# Editing a minibinder against a PadR family regulator

Target, a PadR family transcriptional regulator from Micrococcales (possibly a single domain): MVLGFLPLALRGIGSLRVHIDKDLVAASATPLVLGILADGDLHGYAILKRVGELSQGRMQWTDGMLYPLLHRLERNGWVCAEWGVSDAGRKRKHYALTASGREALVQRQAQWDVVADALRQVWNTLQAPGTAGAWA

Starting design, an 87-residue minibinder: DELEFELDFDGEELFDINEEIYDYVFELKEKTGEESLDEFRDDELYEYILLFFFERGGEDSPFNIELALFFFERFRDEFREFYELLQ

Predicted complex (target, then binder):
């Protein structure tokens, strides 16, 4: 058997755990949750799962990170919540994005687009052969 | 061992229980009238979690005390992590 069996995903972004510094988690947590809820109402556990899915498992939030954030977003008026009952009979909250939360999301999307584009341009320059001379 | 097994909730079940406890604890904190609703002392947090289980399971149950301790230790550590993230 001669083939290198490690697929690109195992050697690329999708195969490695990346530790996210707390500054980056704090800066992205609110727009991430608001963005998830913009796509549809969810109960809290579904939001947690969606964060993992969107990051391809590279961002692993805990219960303790999400609950206080959702409570703060509710206090800010950016999400609203309603108690319901799960299939197993447990109480659970269902969260929805409010009009004020949608406005906050739009503002954060615009700001993050600027930051992400600037960073990506710089990082692409570092990886591209032949561009180093343009900086000297 | 058997108590440890009984406290081994699945992830969705634990999430739902934590959500209910958090909501109750914040409600009690709001009733204090304190300026900071996001900061709890350890004795305050434990007392609120203990009250949650006593209201639902009765005050005389050693199992409720063990549940309260289990969730207190988890919440104390999670609150520190969350507070550091949000500054």

The site spans helices and strands of the target. The helices offer nonpolar surface at V25, A26, A29, M65, Y67 and P68, bordered by Y45, acidic D63, H71 and basic K22, R72 and R75. The strands carry W83, Y95 and a positively charged run from R90 to K93. The binder meets this surface mainly with its second and fourth helices.

All structures and outcomes here are computed predictions, untested by experiment.

## E12Y and E20P

Q: How does a mutant with E12Y and E20P, both in helix 2, compare with the start?

A: The modelled interface deteriorates sharply, and neither edit is kept. Binder E12 had lain against target Y45 and formed a salt bridge with R92, while binder E20 had touched target W83 and K91. The mutant cannot be placed reliably, so its contacts are unknown. Proline lacks the backbone NH that a helix needs and may distort helix 2, but the two edits cannot be judged separately.

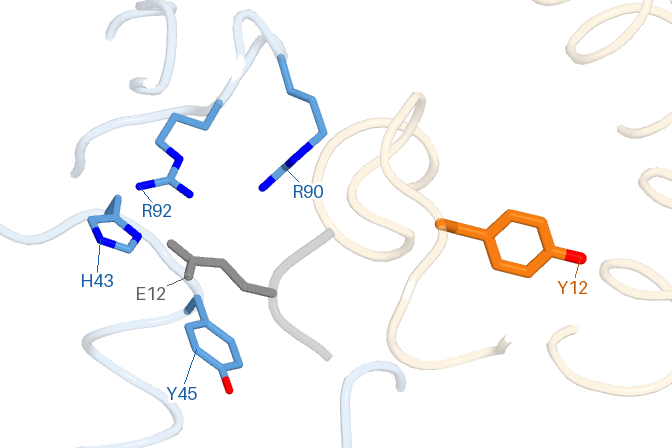
E12Y, laid onto the earlier pose, with the old side chain in gray, the new in orange and target H43, Y45, R90 and R92 in blue. Only one of the repeated predictions is pictured each time, with dashes for its possible hydrogen bonds; the description keeps to bonds found in a majority of the models.

## L86F

Q: What does L86F do at the end of helix 4?

A: Predicted affinity is about the same, so leucine stays. Binder L86 only grazes target R72. The larger ring reaches target A26, A29, M65 and R72, adding a backbone hydrogen bond to R72. Meanwhile binder F82 trades target M65 for R72, so the edit may partly redistribute existing packing.

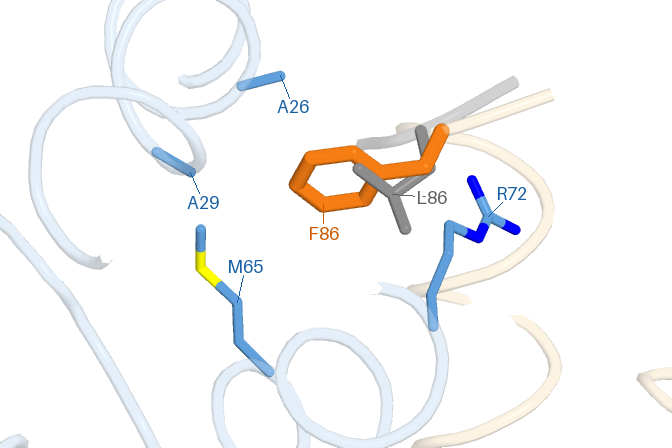
L86F beside target A26, A29, M65 and R72.

## F15E and E19W

Q: What happens when helix 2 takes F15E and E19W together?

A: Predicted affinity is lower, and the pair is dropped. Binder F15 had nestled among target G44, Y45, L48, D63, L66 and Y67, of which glutamate retains only Y45. Binder W19 takes over much of that surface and still hydrogen bonds to target Y95, but loses the bond to the backbone of target K93. That loss may matter, as may placing an acid near target D63.

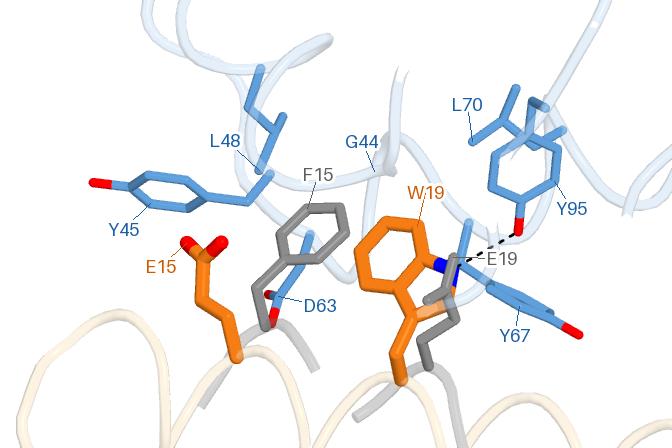
E19W and F15E among target G44, Y45, L48, D63, Y67, L70 and Y95.

## Y22F

Q: What comes of Y22F, which removes a hydroxyl from helix 2?

A: The modelled interface holds steady, and tyrosine is retained. Binder Y22 rests on target Y67 and P68, whereas phenylalanine touches only Y67. Elsewhere, binder E78 gains a hydrogen bond to target T62. The hydroxyl appears dispensable in this setting.

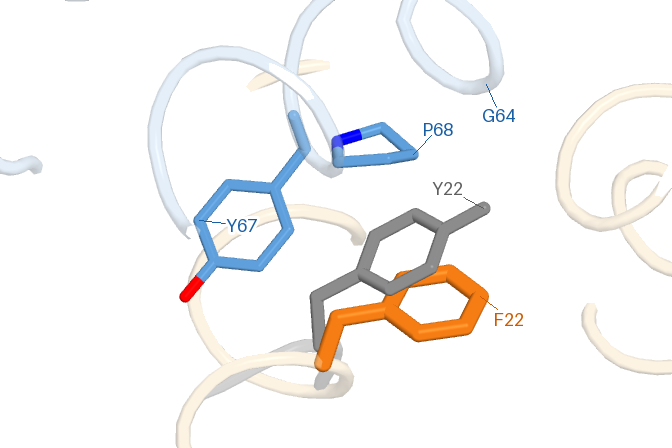
Y22F with target G64, Y67 and P68.

## E20D and E84W

Q: How do E20D in helix 2 and E84W in helix 4 fare?

A: There is little change in predicted affinity, and neither is carried forward. The shorter binder D20 still touches target W83 and forms a salt bridge with K91, so either acid seems to suit this basic strand. Binder position 84 makes no lasting target contact before or after, leaving the tryptophan's large surface unused.

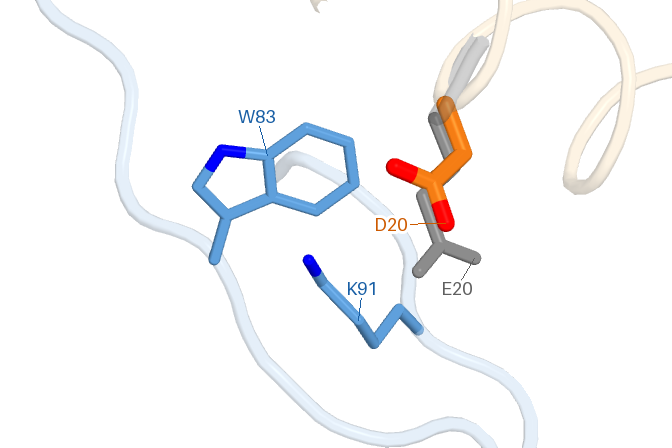
E20D next to target W83 and K91.

## E19R and F82Y

Q: What follows from E19R in helix 2 combined with F82Y in helix 4?

A: Predicted affinity is far lower, so the start remains the best design so far. Binder E19 had hydrogen bonded to target Y95 and the backbone of K93, and binder F82 had covered target M65 and P68. No dependable placement emerges for the mutant. Arginine plausibly fits poorly where an acid accepted hydrogen bonds beside a basic strand, although the new hydroxyl at binder position 82 could also contribute.

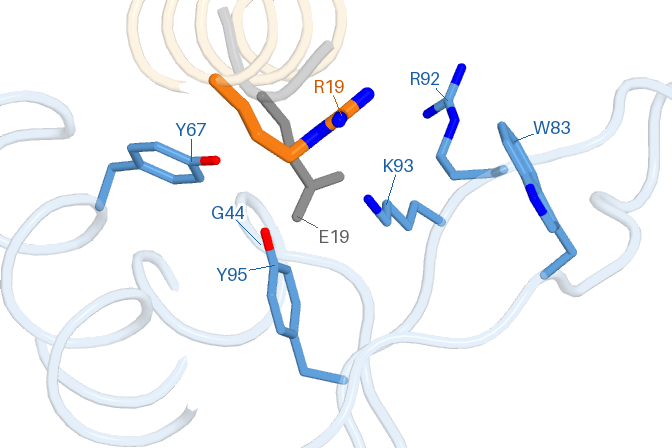
E19R with target Y67, W83, R92, K93 and Y95.

## E12R

Q: What is the effect of E12R, a charge reversal in helix 2?

A: The modelled interface deteriorates, and glutamate stays. Binder R12 still lies against target Y45, but the salt bridge to target R92 gives way to two positive charges close together. Binder E13 also loses touch with target R90. Since the edit comes alone, repulsion from the basic strand is a reasonable explanation.

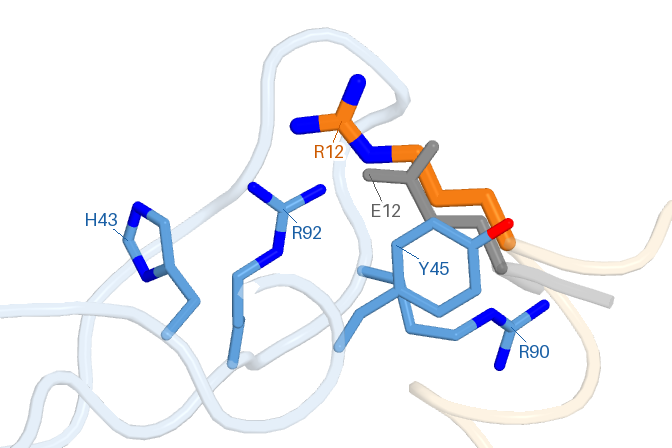
E12R near target H43, Y45, R90 and R92.

## F82W and L85I

Q: What do F82W and L85I do in helix 4?

A: The modelled interface improves, making this mutant the best design so far. Where binder F82 touched target M65 and P68, tryptophan meets K22, V25 and M65. Binder I85 preserves leucine's contact with target K22. In addition, binder E78 hydrogen bonds to target T62, and binder F79 reaches target Y67. A broader ring may cover this largely nonpolar patch better, but the credit belongs to the pair.

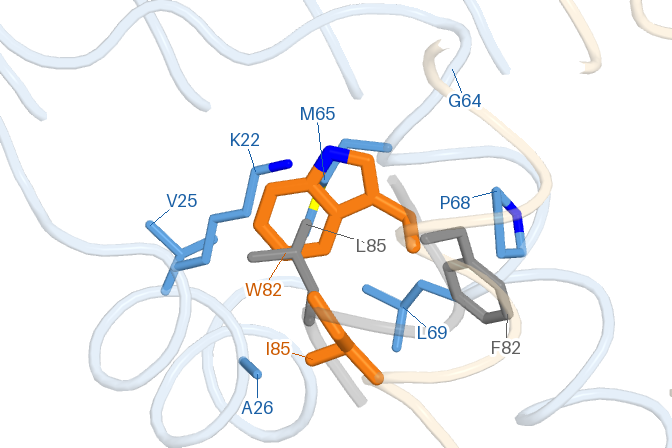
F82W and L85I facing target K22, V25, A26, M65, P68 and L69.

## D38Y

Q: How does the design respond to D38Y in the loop after helix 2?

A: Predicted affinity hardly moves, and the edit is set aside. Binder D38 has no stable partner on the target, while tyrosine leans on target H71 and hydrogen bonds to it. However, binder F15 loses target L48 and binder F79 loses target Y67, which may offset the gain.

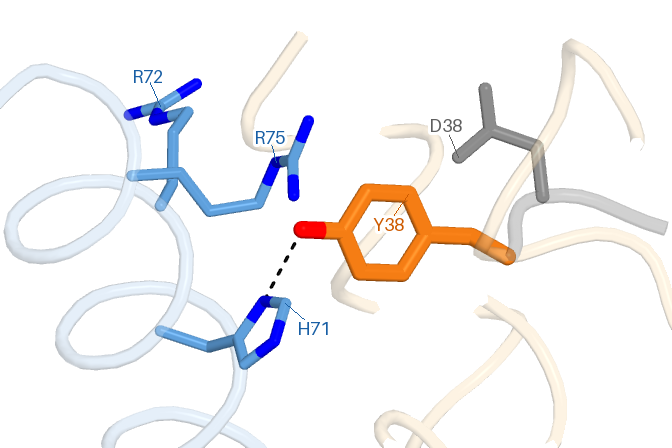
D38Y with target H71, R72 and R75.

## L3E and Q87N

Q: What about L3E and Q87N, at opposite ends of the binder?

A: The modelled interface is neither better nor worse, so both are left out. Binder position 3, in helix 1, has no regular target contact with either side chain. Position 87 merely brushes target R72 before and after. Both probably lie too far to the margins to matter much.

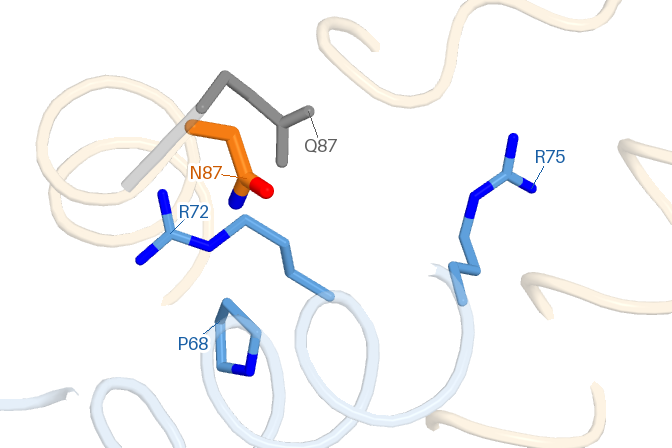
Q87N with target P68, R72 and R75.

## F15H and L86F

Q: What results from pairing F15H in helix 2 with L86F in helix 4?

A: Predicted affinity is higher, and both edits join the best design so far. Binder H15 covers less surface than phenylalanine did, but keeps target Y45 and D63 and adds a hydrogen bond to D63. Binder L86 had been touching target A26 and L69, with a backbone hydrogen bond to R72; phenylalanine settles on A26, A29 and M65. Binder Y22 also gains target D63 and G64, although binder R74 loses its salt bridge to target D63.

Histidine may give that acid a suitable polar partner. L86F alone made little difference, but that was before binder W82 and I85 were present, so its share here is unresolved.

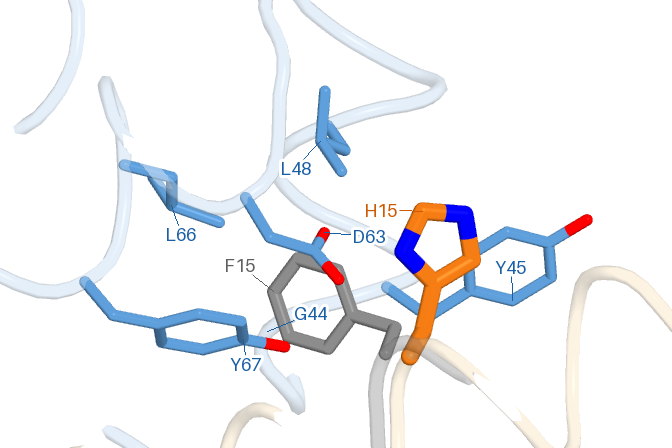
F15H among target G44, Y45, L48, D63, L66 and Y67.

## F26N and W82N

Q: Where do F26N in helix 2 and W82N in helix 4 leave the design?

A: The modelled interface deteriorates greatly, and both rings are retained. Binder F26 had covered target P68 and H71, whereas asparagine finds no steady contact. Binder W82, by now against target M65, P68 and R72, gives way to a residue that keeps only M65 and hydrogen bonds to T62. Small polar side chains apparently cannot replace this aromatic packing, though the cost of each edit is unknown.

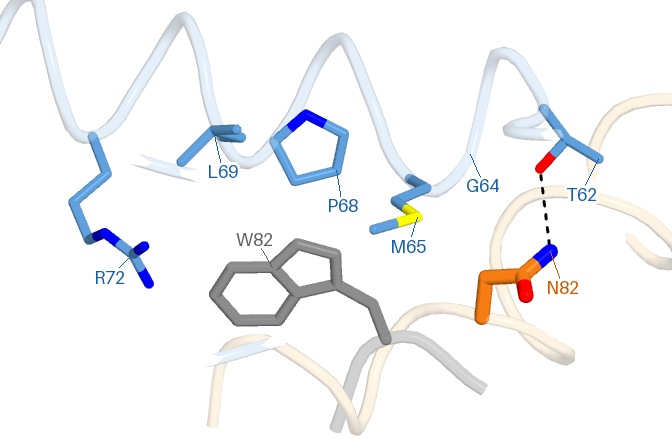
W82N with target T62, G64, M65, P68, L69 and R72.

## D16Y

Q: What does D16Y change in helix 2?

A: Predicted affinity stays roughly level, and aspartate remains. Binder D16 forms salt bridges with target R90 and R92. Tyrosine lies against those arginines instead, and binder E12 loses its bridge to target R92. Aromatic rings can interact favorably with arginine, which may compensate for the missing charge pairs.

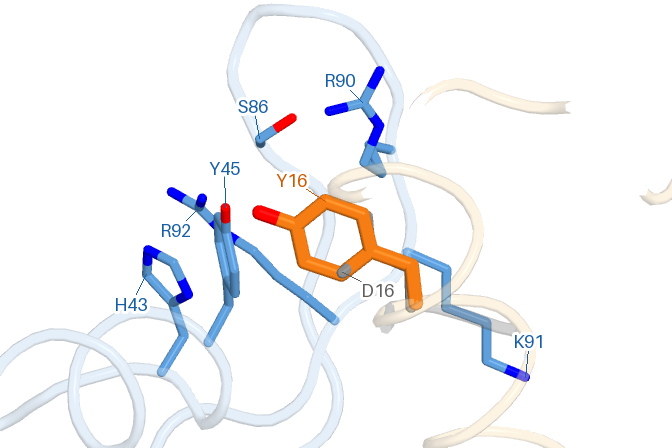
D16Y near target Y45, R90, K91 and R92.

## E13Q and F26Y

Q: How does a helix 2 mutant with E13Q and F26Y perform?

A: The modelled interface is much as before, so neither edit is adopted. Binder Q13 touches target R90 as glutamate did, and binder Y26 keeps the ring on target P68 and H71. With that packing preserved, the lost charge and added hydroxyl seem to be tolerated.

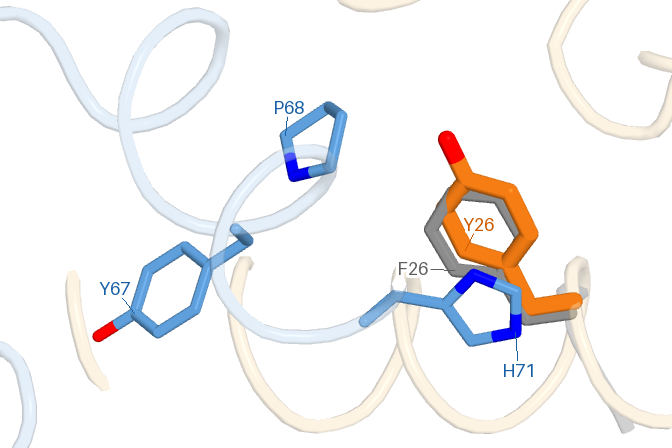
F26Y beside target Y67, P68 and H71.

## D38Y alongside H15 and F86

Q: What does the loop edit D38Y do now that the binder carries H15 and F86?

A: This time predicted affinity is higher, and the edit is kept. Binder D38 had come to form a salt bridge with target R72. Tyrosine replaces it with packing across target P68, H71 and R72, plus hydrogen bonds to H71 and the backbone of R72. Binder E30 gains a salt bridge to target R75, and binder W82 a hydrogen bond to the backbone of target M65.

Earlier, this tyrosine reached only target H71. The intervening edits may have shifted the interface enough for the ring to settle more fully.

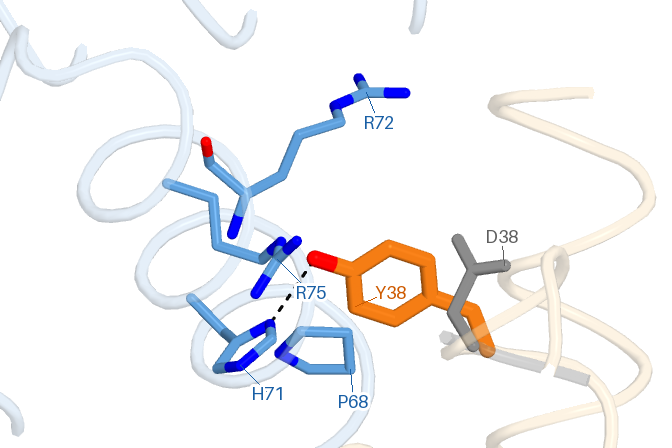
D38Y with target P68, H71, R72 and R75.

## G57E and F79L

Q: What happens with G57E in helix 3 and F79L in helix 4?

A: Predicted affinity is essentially unchanged, and the pair is not taken up. Binder position 57 has no persistent target contact either way, and position 79 only skims target P68 with either side chain. Binder F86 gains a backbone hydrogen bond to target R72, without evident benefit.

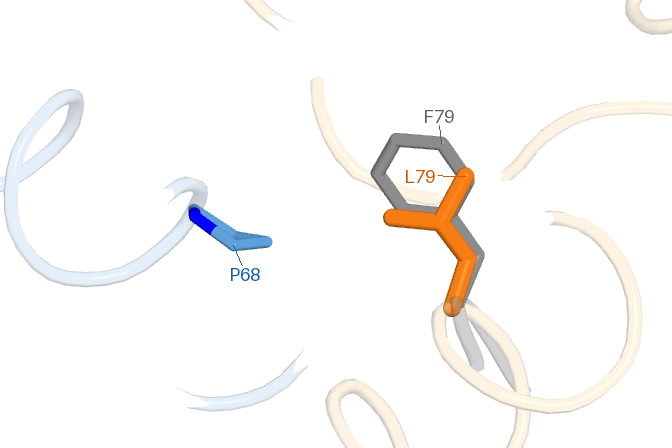
F79L near target P68.

## The resulting design

The best design overall carries F15H, D38Y, F82W, L85I and L86F. Its interface is confidently modelled, and its predicted affinity is far higher than that of the start.

Final sequence: DELEFELDFDGEELHDINEEIYDYVFELKEKTGEESLYEFRDDELYEYILLFFFERGGEDSPFNIELALFFFERFRDEFREWYEIFQ

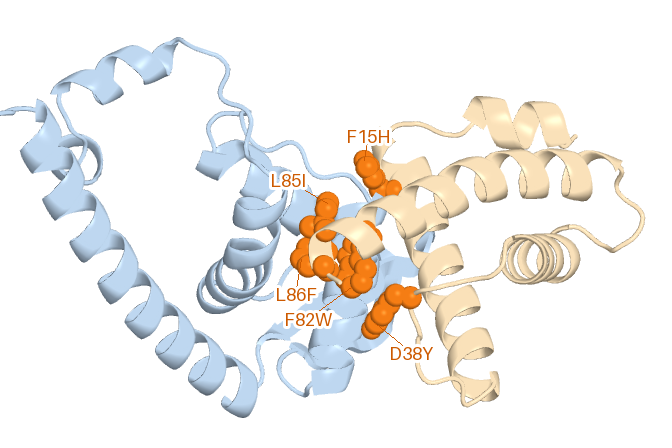
The final complex, with the target in pale blue, the binder in pale orange and side chains that differ from the start as orange spheres.

## What this target wants from a binder

The predictions favor an acidic face on helix 2 opposite the target's basic strand. Binder E12, E13, D16 and D23 pair with target R90, R92 and K93, while binder E19 hydrogen bonds to target Y95 and the backbone of K93. Glutamine at binder position 13 or tyrosine at 16 is tolerated, so not every charge is essential.

Over the target's helices, they favor large rings and nonpolar packing. Binder Y22, F26 and Y38 surround target P68, while binder W82, I85 and F86 cover the patch around target M65. Binder H15 and N18 supply hydrogen bonds to target D63. These preferences depend on context: Y38 helps only once H15 and F86 are present.

The predictions argue against a positive charge at binder position 12. Less certainly, because the edits came in pairs, they also disfavor proline within helix 2, an acid at 15, arginine or tryptophan at 19, and small polar residues at 26 and 82.